Sequence variants of a nanobody against a MIP18 family-like protein

The target was a MIP18 family-like domain-containing protein from Lactobacillaceae.

Target sequence: MDQEKLVNDILTALGRVIDPELGIDILNLGLIYDVEVNEHTALVKMTLTTMGCPLSDILEANIKKEITQIEGIDDCQVKIVWYPVWTADKISEAGKRALGLVR

Starting nanobody: QVQLVESGGGLVQAGGSLRLSCAASGFTSHIYEMAWFRRAPGKEREFVAAISIVAGSTFYTDSVKGRFTISRDHAKNTVSLQMNSLRPEDTAVYYCAARAIGVSNGGGYDYWGQGTRVTVSA

Backbone model:
Amino acid sequence: MDQEKLVNDILTALGRVIDPELGIDILNLGLIYDVEVNEHTALVKMTLTTMGCPLSDILEANIKKEITQIEGIDDCQVKIVWYPVWTADKISEAGKRALGLVR
Amino acid sequence: QVQLVESGGGLVQAGGSLRLSCAASGFTSHIYEMAWFRRAPGKEREFVAAISIVAGSTFYTDSVKGRFTISRDHAKNTVSLQMNSLRPEDTAVYYCAARAIGVSNGGGYDYWGQGTRVTVSA
Repeated sequence: MDQEKLVNDILTALGRVIDPELGIDILNLGLIYDVEVNEHTALVKMTLTTMGCPLSDILEANIKKEITQIEGIDDCQVKIVWYPVWTADKISEAGKRALGLVR
Repeated sequence: QVQLVESGGGLVQAGGSLRLSCAASGFTSHIYEMAWFRRAPGKEREFVAAISIVAGSTFYTDSVKGRFTISRDHAKNTVSLQMNSLRPEDTAVYYCAARAIGVSNGGGYDYWGQGTRVTVSA
């Protein structure tokens, strides 16, 4: 099993998961802290911009939907972590421009 | 763990063109964005262009829009910057940079190349 290919496929899948309030993908928002593959299970470690976000279930469901479509992945576990604290500095240059945060 | 190597710099007359390349090697599967920055003599490093590895979307600083094009070759794990209609103010050392998952940082780029010099003569 080629773990580097699986990780790349997972990142591609995560790039299709859109934050419904901000309208950009969760990778560019800097919400994804780590991705691991153990045998046929993907583990996604991520945070949210606010604790208790009501959209967390929707994001988790969309993440699992996209990732379990990958050949070689049967299951996806999403772990929400609160450290390190998310700040707007974690948004990528692509994300900042898509959101109009920089000229 | 990841190495970025720029190439393609050189001396060119104003109005000319250059194509810069950045080859990424090592553990590159976690990279999701690549970018070009530049540092002119006596100035701070500034953003030039970025490409989302996932979406393919491209972004440019205002002063290079319409003249520079960033692109990616998936098969060769290479990002390029085509620079057309070059001006003397484009003279700088150009740096390739990458953002990756699993490398904790304060909102910057995780990996940087050594830079390639571009000189545009009047």

All structures and effects on binding were computed rather than measured.

The first mutant was E33G/I101L. Binder E33, in CDR1, hydrogen-bonded to target S92 and the A94 backbone, while I101, in CDR3, lay against target L11, L27, I32 and D34. According to the prediction, the pair made the binder worse at holding the target. No reliable complex emerged, possibly because glycine cannot supply the carboxylate's hydrogen bonds, although the leucine may have contributed.

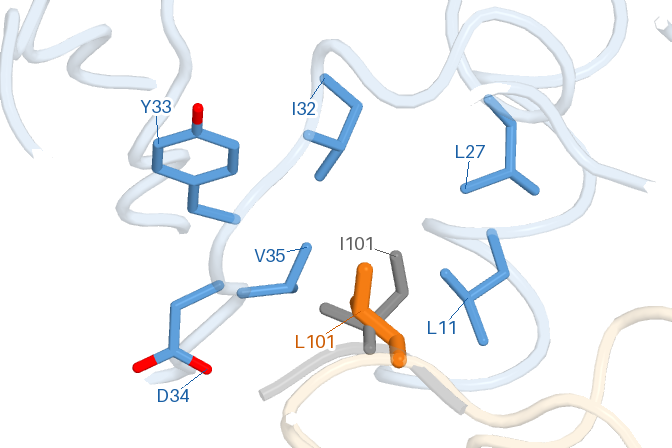
I101L beside target L11, L27 and I32, with the old side chain gray, the new one orange and target residues blue. The close-ups each come from a single predicted structure, whose polar contacts are dashed; the text counts only contacts that most of the models share.

V54L/I101V shortened the same isoleucine and enlarged a CDR2 valine that touched target L11 and T12. Predicted affinity was essentially unaltered. L54 kept target L11, and V101 kept target L11, I32 and D34, suggesting that this largely hydrophobic patch tolerated modest changes in size.

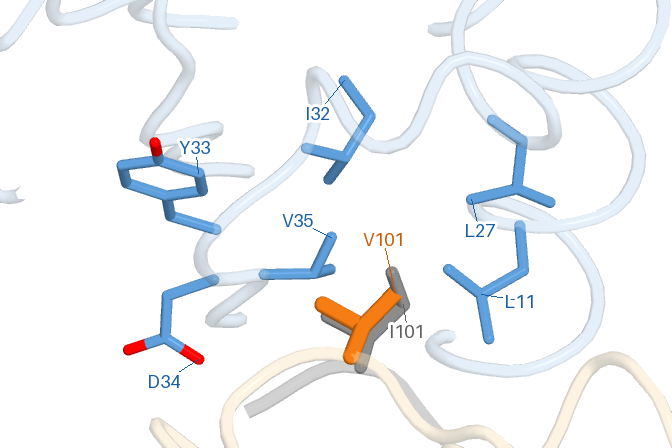
I101V with target L11, L27, I32 and D34.

In Y32H/V54W/G106L, the valine was replaced along with a tyrosine resting on target L27 and a glycine grazing target D89. The computed effect on binding was detrimental. The mutant could not be placed with confidence; added bulk and loss of the tyrosine were both plausible causes.

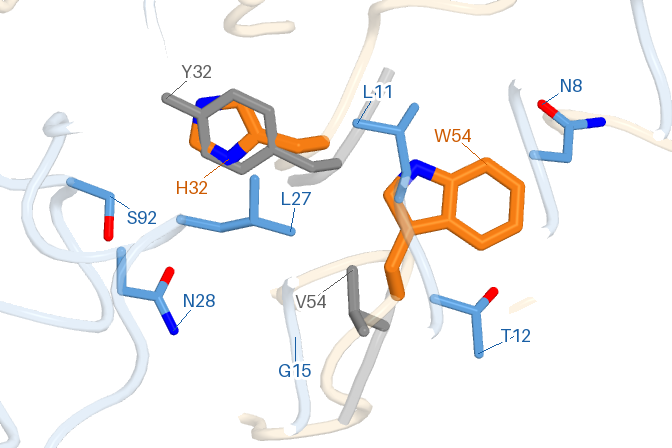
V54W and Y32H near target L11, T12 and L27.

V54E alone put a charge where the valine met target L11 and T12. The binder was predicted to hold the target less well, and its position became uncertain. A carboxylate beside a leucine may have been costly to desolvate in this background.

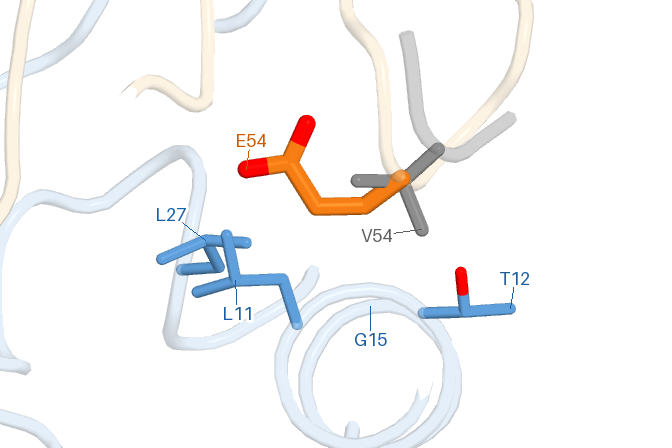
V54E with target L11, T12, G15 and L27.

H30R/F59Y replaced a histidine touching target V7 and a phenylalanine lying on target A94 and R97. Modelled affinity improved, and this mutant became the baseline. R30 formed a salt bridge with target D34 and a hydrogen bond to the V35 backbone, Y59 additionally reached target A98, and binder S29 gained a hydrogen bond to target E4. Arginine's reach and charge probably suited the acidic strand, though neither edit was tested alone.

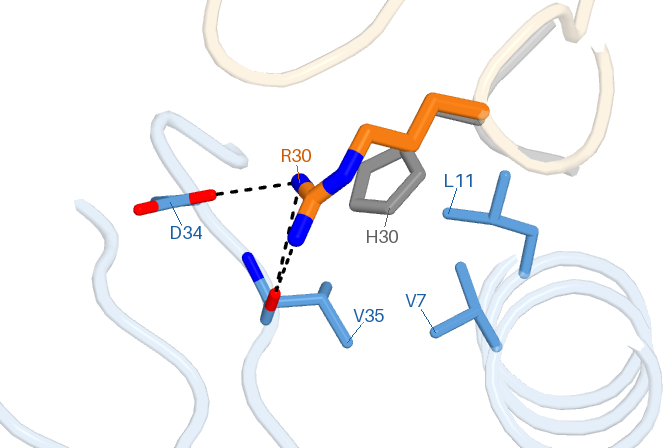
H30R with target V7, D34 and V35.

Y109I removed a CDR3 ring that leaned on target E93. Its predicted effect was favorable, and it was carried forward. I109 only brushed that glutamate, but binder F37 now met it and R99 bonded to the backbone of target I91. Binder E33 lost its hydrogen bond to target S92, and I101 its contact with target L27. The smaller side chain may have let its neighbors settle better overall.

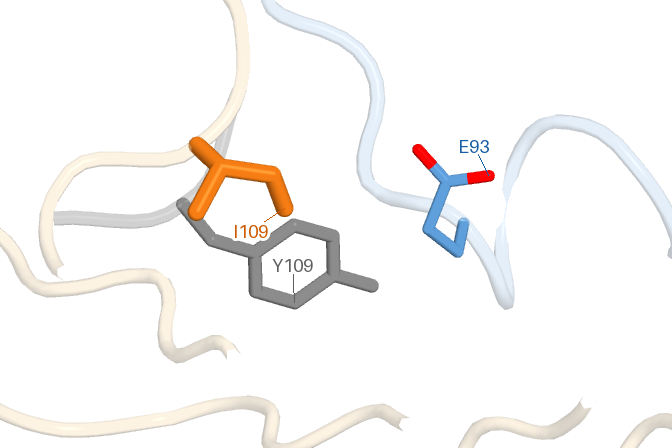
Y109I beside target E93.

Y32K/E33L/G107L changed the tyrosine on target L27, a glycine skirting target D89 and K90, and the glutamate, now bonded to the backbone of target E93 and A94. By prediction, the binder became far worse at holding the target. No dependable binding mode remained. Leucine cannot accept those hydrogen bonds, a likely cost, although the other edits could also have mattered.

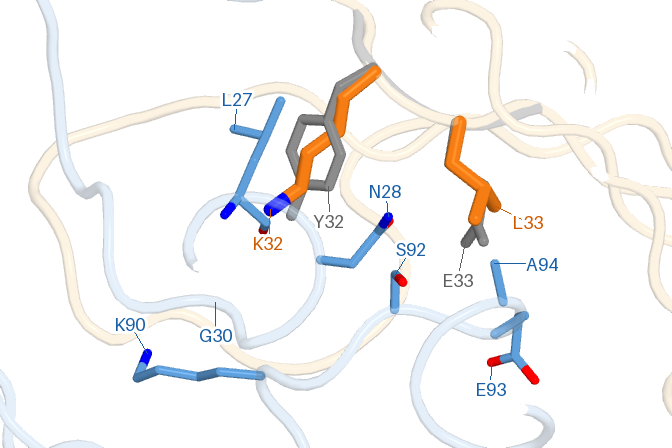
E33L and Y32K, laid onto the baseline pose, near target L27, E93 and A94.

F27N/V54E altered a phenylalanine with no lasting target contact and the valine, which now touched target L11, T12 and L27. Predicted affinity was about the same, and the baseline was retained. E54 lay against target L11 and T12 and hydrogen-bonded to the threonine, perhaps offsetting its desolvation. Either F27N or the newer baseline could explain the contrast with V54E alone.

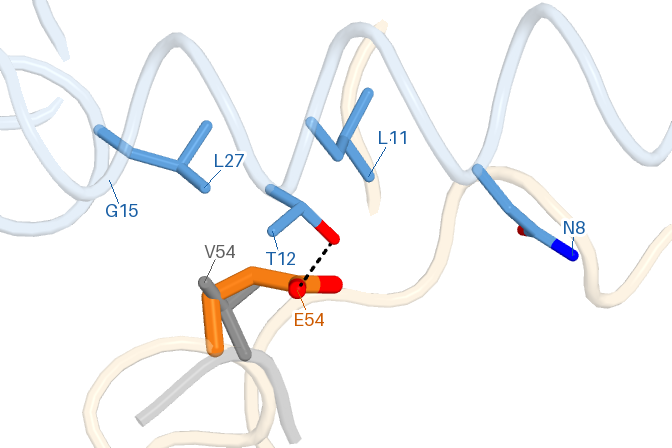
V54E near target N8, L11 and T12.

S29E/R30H/I101V replaced the serine bonded to target E4, the arginine bridging to target D34, and the isoleucine on target L11, I32, D34 and V35. The computed effect was roughly neutral. E29 sat near the like charge of target E4, H30 fell back onto target V7, and V101 kept only target L11 and I32. Binder A50 newly met target E93, but the contacts did not explain why these changes cost so little.

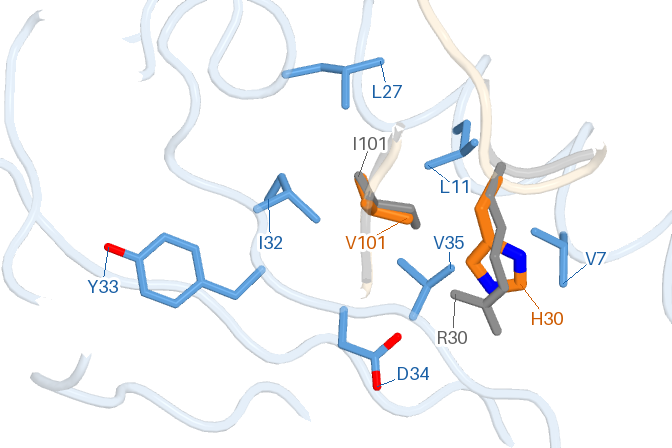
I101V and R30H with target V7, L11, I32 and D34.

E33K/V54L/I101N changed the glutamate bonded to target E93 and A94, and both aliphatic residues on target L11. The modelled hold on the target was far weaker, with no credible placement. Since leucine at 54 had been tolerated earlier, the likelier causes were the reversed charge and a polar amide on the hydrophobic patch.

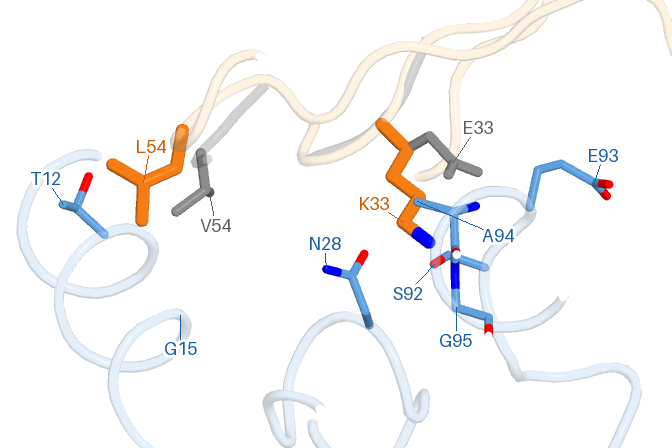
E33K and V54L, laid onto the baseline pose, near target T12, E93 and A94.

R99F/G107P replaced the glycine near target D89 and K90, and an arginine that bonded to the backbone of target D89 and I91 and paired with E93, close to the like-charged K96. Predicted affinity was compromised. F99 scarcely reached target E93, and although P107 met target Y33, P84 and K90, binder G102 and G108 lost their backbone bonds to target Y33 and D89. CDR3 had probably been reshaped.

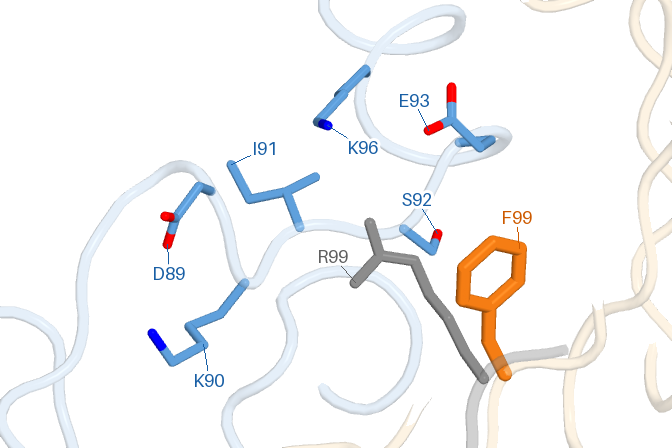
R99F with target D89, I91, E93 and K96.

F27N/V54E/S104D again changed the valine on target L11, T12 and L27, along with two residues lacking stable contacts. The predicted effect was favorable, and all three edits entered the baseline. E54 bonded to target T12, N27 grazed target E4, and binder S52 gained a hydrogen bond to target N28. Comparison with F27N/V54E pointed to S104D in this combination, yet D104 had no steady partner, so its influence was presumably indirect.

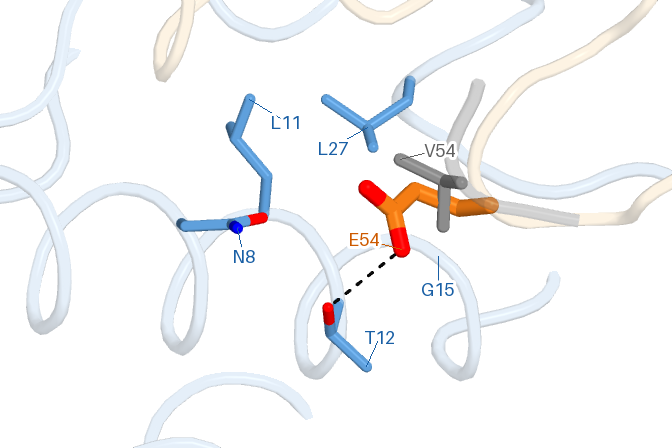
V54E among target L11, T12 and L27.

E54T/G106W replaced the glutamate bonded to target T12 and a glycine lightly touching target K90. The binder was expected to hold the target less well. T54 touched target L11, T12 and L27 without the hydrogen bond, and W106 made only glancing contact. Binder S52 lost its bond to target N28, and Y59 its contact with target A98; together these losses may explain the decline.

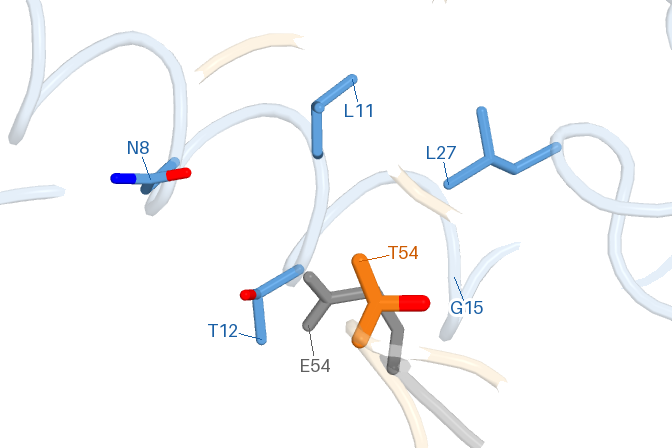
E54T with target L11, T12 and L27.

S29Y/Y59F/G106P changed the serine against target E4 and V7, the tyrosine on target A94, R97 and A98, and the same glycine. Computed affinity was severely compromised. Y29 kept the serine's partners, but F59 lost target A98, and binder R30 and S52 lost hydrogen bonds to target V35 and N28. Proline may have strained CDR3, though the contacts hardly accounted for so large a drop.

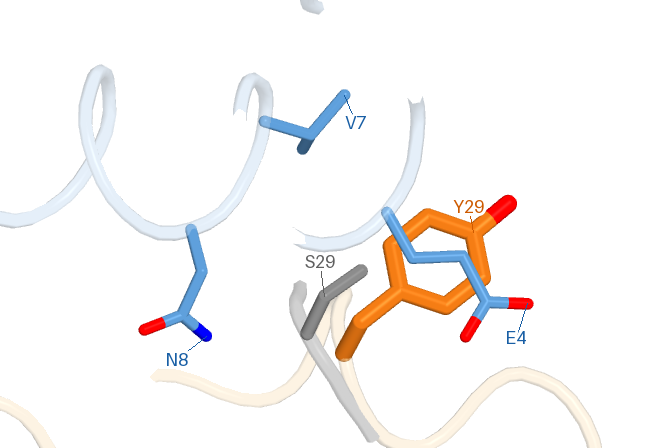
S29Y with target E4, V7 and N8.

S29H/E33R/Y59F altered that serine and tyrosine together with the glutamate on the backbone of target E93 and A94. The predicted effect was strongly detrimental, and no trustworthy complex was obtained. Backbone amides at the start of a helix generally favor a carboxylate, so arginine was probably a poor match.

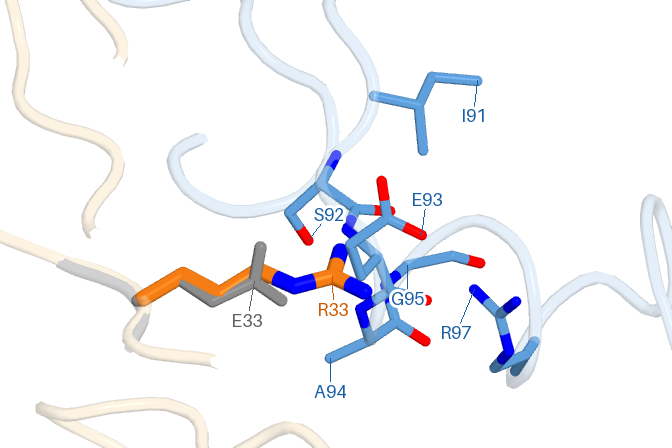
E33R, laid onto the baseline pose, near target S92, E93 and A94.

R99K/I101V replaced the arginine engaging target D89, I91, S92 and E93, and the isoleucine on target L11, I32 and V35. According to the prediction, the binder held the target better, and both edits were kept. K99 touched only target S92, while V101 added target D34. Relief of repulsion from target K96 may have outweighed the lost bonds, but the lysine was never tested alone.

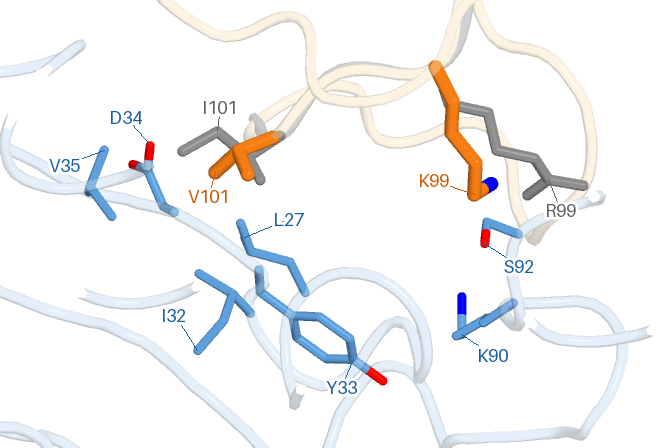
I101V and R99K with target I32, D34, V35 and S92.

Y32L/D104I/G107S changed the tyrosine on target L27, an aspartate brushing target P84, and the glycine near target D89 and K90. Predicted affinity fell sharply. L32 touched target L11 and L27, while I104 and S107 made little or no contact. Despite new hydrogen bonds to target K90, binder S29, S52 and V101 lost their respective interactions with target V7, N28 and I32, suggesting a shift across the interface.

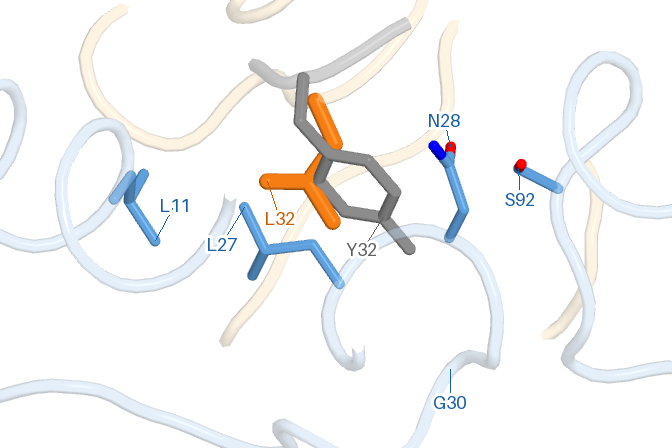
Y32L with target L11, L27 and N28.

The best design therefore carried F27N/H30R/V54E/F59Y/R99K/I101V/S104D/Y109I. It was predicted to bind far better than the starting nanobody, with a confidently modelled interface.

Final sequence: QVQLVESGGGLVQAGGSLRLSCAASGNTSRIYEMAWFRRAPGKEREFVAAISIEAGSTYYTDSVKGRFTISRDHAKNTVSLQMNSLRPEDTAVYYCAAKAVGVDNGGGIDYWGQGTRVTVSA

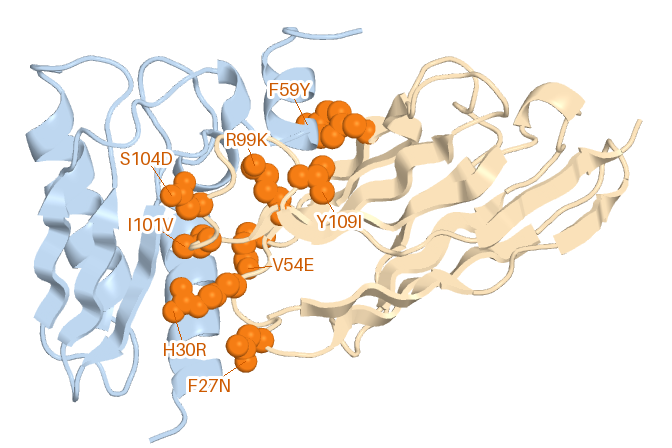
The final complex, with the target pale blue, the binder pale orange and side chains that differ from the start as orange spheres.

Overall, the predictions favored glutamate at binder position 33, facing the backbone of target E93 and A94; every mutant replacing it lost a reliable pose, though each carried other edits. They also favored valine or isoleucine at 101 against target L11 and I32, tyrosine at 32 on target L27, and tyrosine at 59 along target A94, R97 and A98. Around this core, the preferred design used arginine at 30 toward target D34 and glutamate at 54 toward target T12, although the former was dispensable in one mutant and the latter depended on context.

In CDR3, the predictions preferred lysine at 99, aspartate at 104 and isoleucine over tyrosine at 109, with the backbone bonds from binder G102 and G108 intact. They disfavored combinations that placed a positive charge at 33, asparagine at 101 or phenylalanine at 99, or that replaced the binder's Y32, G106 or G107.